# Designing a minibinder for the phycoerythrocyanin alpha chain

How can a small helical protein cover a surface where greasy side chains lie among charges and exposed backbone? Burying hydrocarbon is favorable, but taking water away from a polar group is costly unless a new partner replaces it. This site on the phycoerythrocyanin alpha chain of Nostoc sp. poses that problem.

Target sequence: MKTPLTEAISAADVRGSYLSNTEMQAVFGRFNRARAGLAAAQAFSNNGKKWAEAAANHVYQKFPYTTQMSGPQYASTPEGKSKCVRDIDHYLRTISYCCVVGGTGPLDEYVVSGLSELNSALGLSPSWYVAALEFVRDNHGLNGDVAGEANIYLNYAINALS

Starting binder: SLEKLRGMSPSQLADFAFAAIEESFPDDDEPVKDALEYYREHVAPSIEGGDPSPSDIDAYDRLISLAISLE

Structure prediction before any mutation:
Amino acid sequence: MKTPLTEAISAADVRGSYLSNTEMQAVFGRFNRARAGLAAAQAFSNNGKKWAEAAANHVYQKFPYTTQMSGPQYASTPEGKSKCVRDIDHYLRTISYCCVVGGTGPLDEYVVSGLSELNSALGLSPSWYVAALEFVRDNHGLNGDVAGEANIYLNYAINALS
Amino acid sequence: SLEKLRGMSPSQLADFAFAAIEESFPDDDEPVKDALEYYREHVAPSIEGGDPSPSDIDAYDRLISLAISLE
């Protein structure tokens, strides 16, 4: 099977030439994106718990009923809060996998399974996780190409849950 | 270093990339480990089965690009 990278190399070889400046920039652009994706994934790994906790607090502020209503689906108890943080962290870990693989496949599998659980008897609101992921997107503090890679998959997850 | 990729099959490119990445990121790098498992279980079979989506092709290209950048 051919990929854009192997096709560029093969085309230059057929010509009996080195890569053109345009082809070299495209190839180096792929290398830069791959390294930025890895750096984004490592940032999620290093900060994921902290980001999930901050995002959960943002959800409580945006939707005060989340800590005021009783029931297992709410965050009025330490157990409910721990579940909220764990669920956000799981989305962030899945996003980190997307950053390394360069595709949405991990999220597509998780969102299909997660949507089934969201439709379960607990009735958890997707709006909480949208707010949480938006908070992480807007507050992760990443820059440049690393932020670009992280935000691709954060926005994909936000759109899939919306 | 790009010359060593010429003539490799998709399976050979994947084996090269897995080896290069695993050598650079030993057992305790969870995002890399889990992404390599995703490649082995989902992307590689799709390509070997002759039915890769555009997304599978892009993910495979990312894997090869990452492996080369680590060399």

All structures and binding outcomes here come from computation, and none is measured. Each mutant is compared with its parent, the best design so far. The first parent, the starting binder, has no reliably predicted position on the target. Mutations always belong to the binder, and target residues are marked as such.

## 1. Ser65Ala/Ser69Glu

What happens when two serines in helix 3 become alanine and glutamate? The mutant ranks as poorly as its parent and is dropped. Both replacements generally suit helices, but neither design docks convincingly.

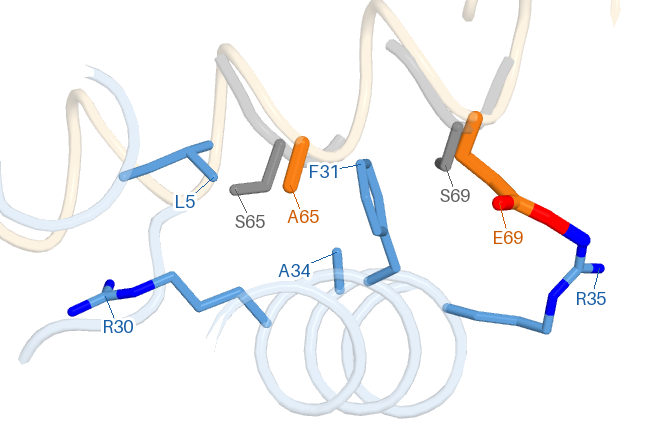
Ser65Ala/Ser69Glu near target Arg30, Phe31 and Arg35, with old side chains gray, new ones orange and target residues blue. In every panel, a dashed line is a polar contact in that particular model; the text follows the consensus of the predictions, so the two can differ.

## 2. Tyr39Phe/Leu66Ile

Does it matter if helix 2 loses a hydroxyl and a side chain in helix 3 shifts its branch point? The ranking stays equally poor, and the parent remains. Placement is still too uncertain to assign contacts.

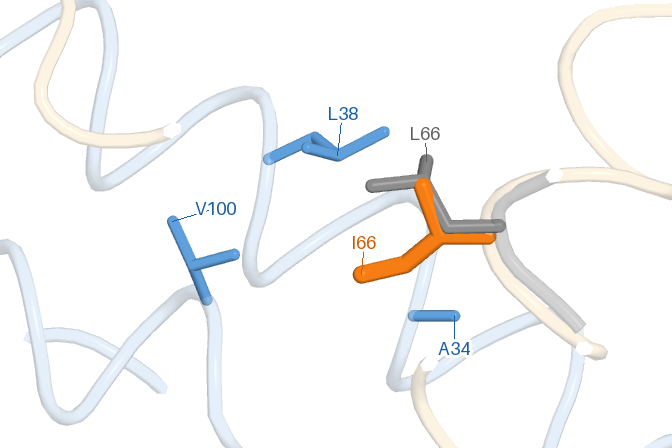
Leu66Ile with target Ala34, Leu38 and Val100.

## 3. Ile47Leu/Arg62Asp

What about a conservative swap in helix 2 with a charge reversal in helix 3? By the score, this is no better than the parent, which stays. No trustworthy binding mode emerges.

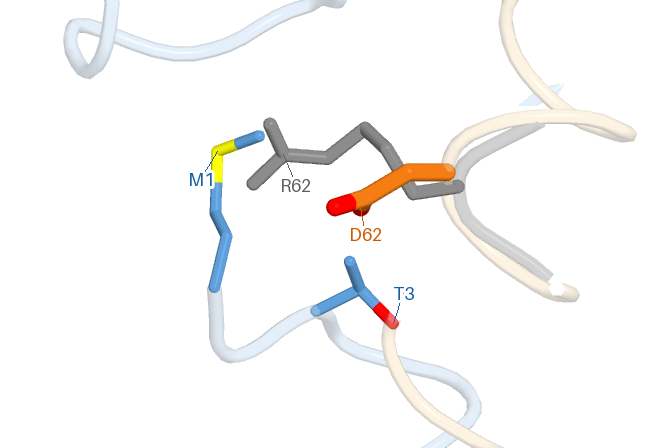
Arg62Asp with target Met1 and Thr3, the old binder overlaid on the new pose.

## 4. Ala35Glu

How does a carboxylate fare in place of a small helix 2 side chain? It ranks just as poorly and is set aside, with the interface still undefined.

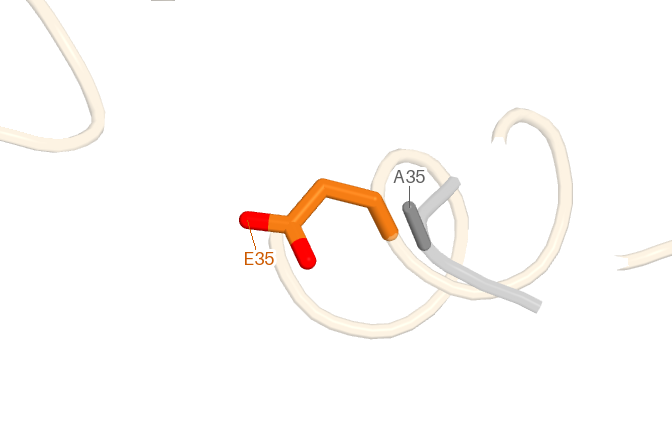
Ala35Glu, with the old binder overlaid on the new pose and no target residue near enough to draw.

## 5. Arg6Lys

Suppose a loop arginine becomes lysine, keeping its charge: does anything change? The poor ranking persists, as does the uncertain docking, so the parent is retained.

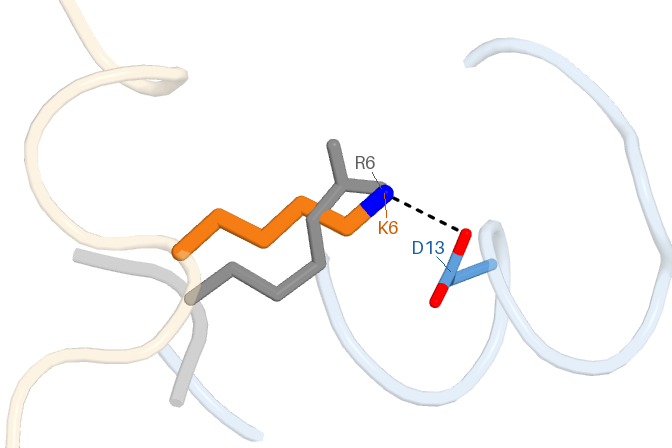
Arg6Lys with target Asp13.

## 6. Pro31Val

What follows when valine replaces a proline in helix 2? The mutation is predicted to boost binding and is carried forward.

The binder now takes a definite position, with Val31 against target Ala41, Ser45 and Ser96. Valine supplies the backbone NH that proline lacks, so it may steady the helix while offering a compact nonpolar surface.

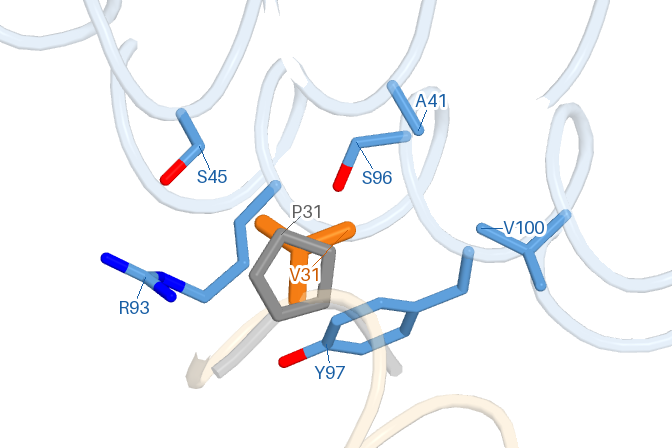
Pro31Val with target Ala41, Ser45, Ser96 and Tyr97.

## 7. His42Arg/Ser55Gln/Arg62Asn

In helix 2, His42 rests against target Glu109. In helix 3, Ser55 grazes target Thr104 and Gly105, while Arg62 lies against target Ala34, Val101 and Gly102. That arginine also hydrogen-bonds to the target's Cys99 backbone and pairs with target Glu149, but sits near the positive target Arg33. What if all three change?

The mutant ranks about the same and is not kept. Arg42 forms a salt bridge with target Glu109, Gln55 remains peripheral, and Asn62 hydrogen-bonds to the target backbone at Val100 and Val101. Gains and losses may cancel.

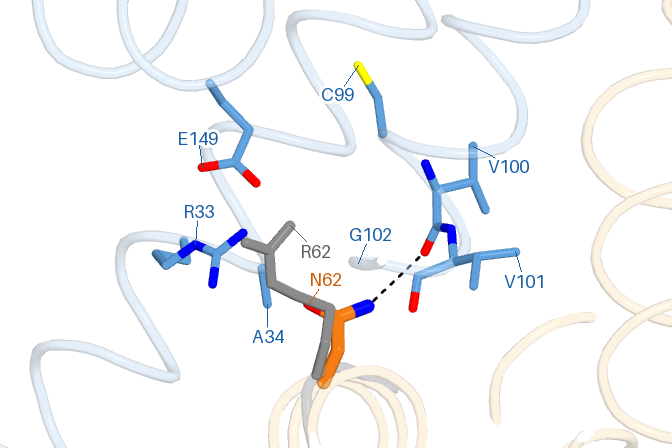
Arg62Asn with target Arg33, Cys99, Val100, Val101 and Glu149.

## 8. Arg62Asn

How does the same replacement of Arg62, with its mix of attraction and repulsion, fare alone? It is inferior by the score, and the parent stays.

The docking becomes unreliable. Losing arginine's bonds may be costly unless other mutations compensate, as the two companions in mutant 7 apparently do.

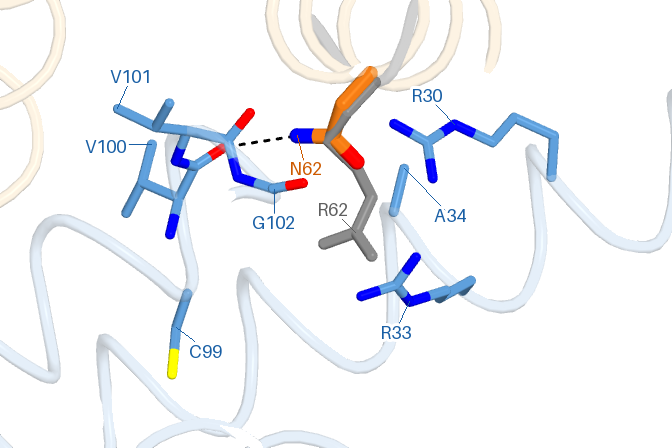
Arg62Asn with target Arg30, Arg33, Ala34 and Val101.

## 9. Tyr38Ile

Tyr38, in helix 2, covers target Val101, Gly105 and Pro106. What does isoleucine do there? It ranks far worse and is rejected.

The binder no longer has a dependable placement. A short, branched side chain probably cannot span the patch that the flat ring covers.

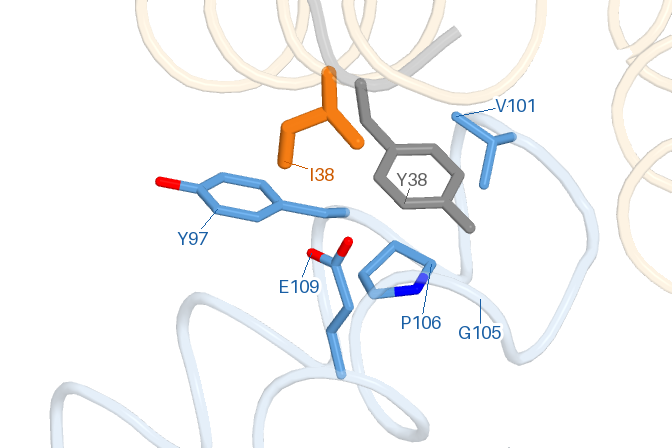
Tyr38Ile with target Val101, Gly105, Pro106 and Glu109.

## 10. Phe25Trp/Leu70Asp

Loop residue Phe25 leans on target Leu38, and Leu70 in helix 3 brushes target Arg35. What comes of a larger ring and a new acid? The pair is predicted to diminish binding greatly and is discarded.

No credible complex remains. Tryptophan may crowd its site, or aspartate may weaken the helix, but their effects cannot be separated.

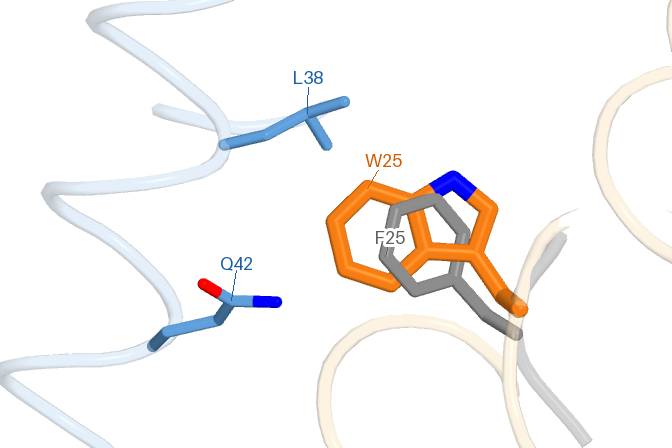
Phe25Trp with target Leu38 and Gln42.

## 11. His42Lys/Arg62Ile

His42 still touches target Glu109, and Arg62 still lies near target Arg33. How do lysine and isoleucine compare? This mutant is superior by the score and becomes the parent.

Lys42 makes a salt bridge with target Glu109, and Ile62 nestles against target Arg30, Arg33, Ala34 and Gly102. Adding an attraction while removing a repulsion is a plausible explanation, though neither mutation is tested alone.

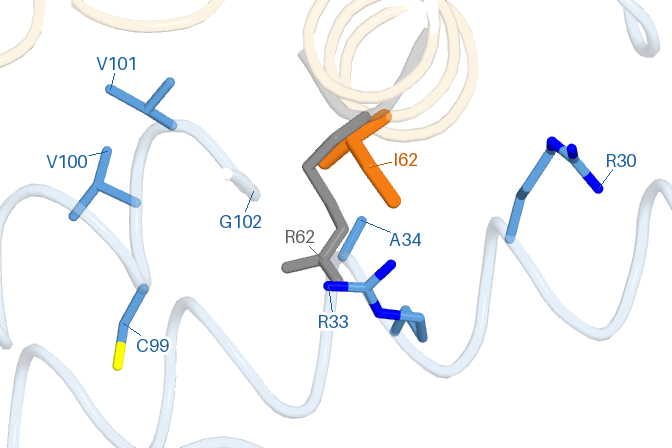
Arg62Ile with target Arg30, Arg33, Ala34 and Gly102.

## 12. Phe18Leu/Ile62Asn/Ser65Ala

Phe18 in helix 1 meets target Val100, Ile62 holds the contacts just described, and Ser65 touches target Arg30 and Phe31. Where does changing all three lead? The mutant ranks better, and all three mutations are kept.

Leu18 has no lasting target contact, and Ala65 keeps serine's neighbors. Asn62 hydrogen-bonds to the backbone of target Val100 and Val101, while binder Glu30 gains a salt bridge with target Arg93. The backbone bonds may help, but mutants 7 and 8 suggest that asparagine's value depends on the surrounding sequence.

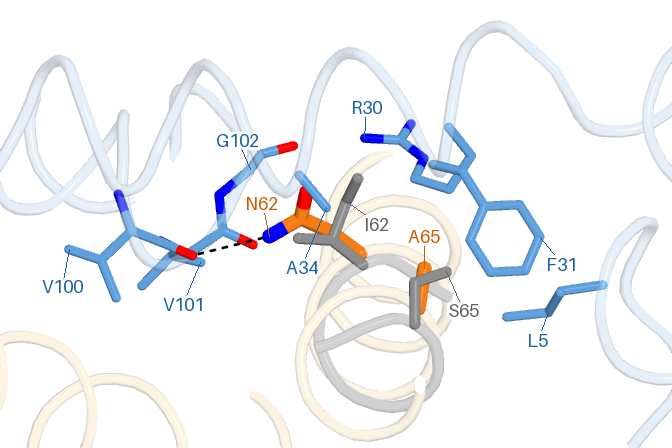
Ile62Asn/Ser65Ala with target Arg30, Phe31, Val100 and Val101.

## 13. Tyr39Leu/Ser55Gln/Asp58Ser

Tyr39 has no consistent target partner, Ser55 skims target Thr104 and Gly105, and Asp58 in helix 3 pairs with target Arg30. What does replacing them do? Predicted binding is about unchanged, so the parent stays.

Leu39 reaches target Val101, Gln55 hydrogen-bonds to target Thr104, and Ser58 bonds to target Arg30 and the Gly102 backbone. Losing the salt bridges of binder Asp58 and Glu30 may offset these additions.

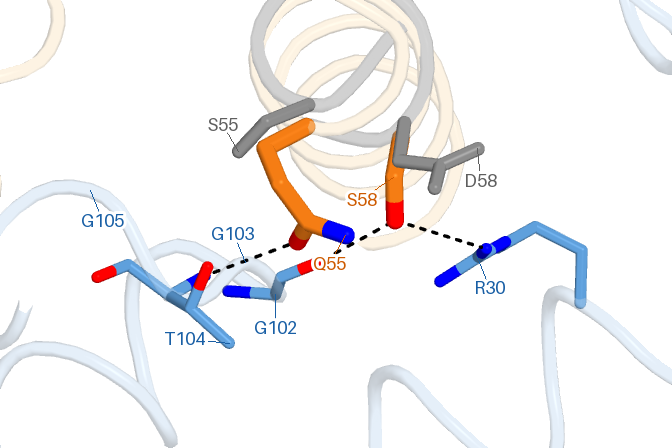
Ser55Gln/Asp58Ser with target Arg30, Gly102 and Thr104.

## 14. Asp58Glu/Ala65Asn

What if Asp58, paired with target Arg30, grows longer, while Ala65, against target Arg30 and Phe31, gains an amide? Together they are predicted to boost binding, giving a new parent.

Glu58 loses the salt bridge and only grazes target Gly102, and Asn65 keeps the same partners. These local contacts do not explain the gain. Elsewhere, binder Leu2 and Arg6 settle against target Leu5 and Ile9, which may contribute.

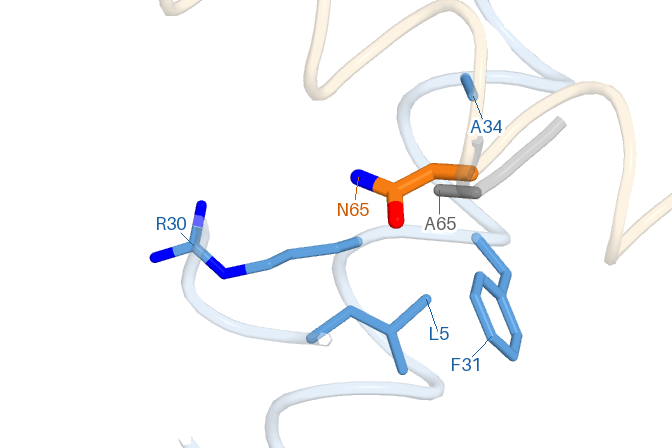
Ala65Asn with target Leu5, Arg30, Phe31 and Ala34.

## 15. Glu30Asp/Asp61Asn

Glu30 in helix 2 now just reaches target Arg93. Asp61 in helix 3 touches target Thr3 and forms a salt bridge with target Arg30. What is the effect of shortening one acid and neutralizing the other? The mutant is far inferior by the score and is dropped.

Its position on the target becomes uncertain. Losing Asp61's charge is the likelier cause, since position 58 no longer pairs with target Arg30, but Glu30Asp may share the blame.

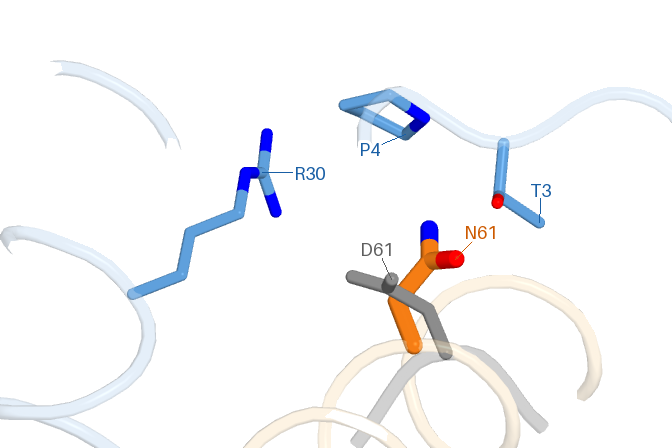
Asp61Asn with target Thr3, Pro4 and Arg30.

## 16. Glu58Ser/Ile64Leu

In helix 3, Glu58 makes glancing contact with target Gly102, as Ile64 does with target Leu5. How do serine and leucine fare? They rank better and are carried forward.

Ser58 hydrogen-bonds to the target's Gly102 backbone, and Leu64 fits against target Leu5. Each side chain seems better matched to its space, and either or both could account for the gain.

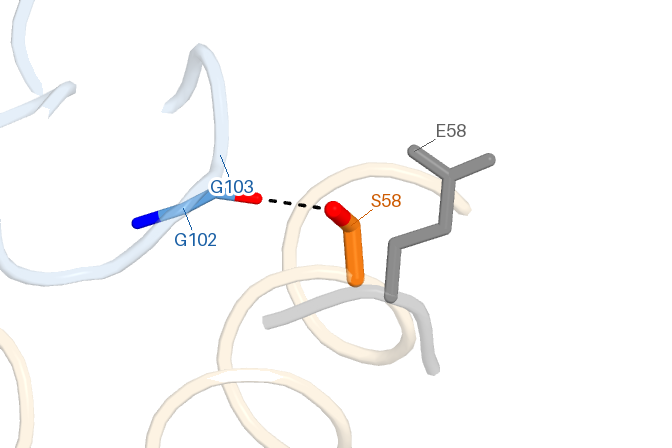
Glu58Ser with target Gly102 and Gly103.

## 17. Lys42Asn/Asn65Ala

Lys42 pairs with target Glu109, and Asn65 lies against target Arg30 and Phe31. What happens when the first turns neutral and the second returns to alanine? The change is predicted to diminish binding, so the parent stands.

Asn42 scarcely reaches target Glu109, while Ala65 keeps the same neighbors. The missing salt bridge is a likely cost, although position 65 may also matter.

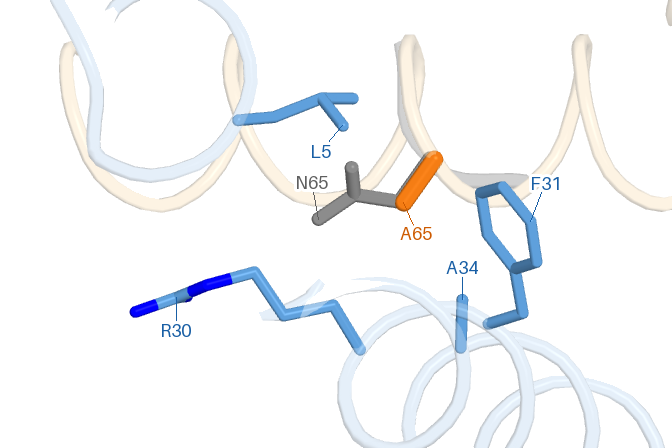
Asn65Ala with target Leu5, Arg30, Phe31 and Ala34.

## What does this target want from a binder?

The best design is mutant 16, which ranks far better than the start and has a confidently predicted interface. Relative to the start, it carries Phe18Leu/Pro31Val/His42Lys/Asp58Ser/Arg62Asn/Ile64Leu/Ser65Asn.

Final binder: SLEKLRGMSPSQLADFALAAIEESFPDDDEVVKDALEYYREKVAPSIEGGDPSPSDISAYDNLLNLAISLE

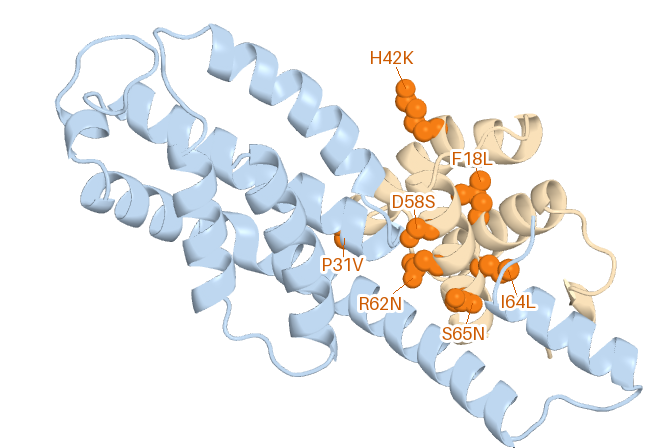
The final complex, with the target pale blue, the binder pale orange and side chains that differ from the start as orange spheres.

In helix 2, the predictions favor valine over proline at 31, beside target Ser45, Ser96 and Tyr97, the only gain traced to a single mutation. They also favor tyrosine at 38, lying across target Gly105 and Pro106, and probably a positive side chain at 42 facing target Glu109.

In helix 3, the evidence comes mostly from combined mutations. It favors an acid at 61 for target Arg30, and Ser58 and Asn62 to hydrogen-bond with the target backbone from Val100 to Gly102. Leu64 covers target Leu5, and Asn65 sits against target Arg30 and Phe31.

The predictions argue against trading the ring at 38 for isoleucine, introducing Asn62 without supporting changes, or combining Trp25 with Asp70. They also favor keeping the charges at 42 and 61, since the double mutants that remove either one rank worse.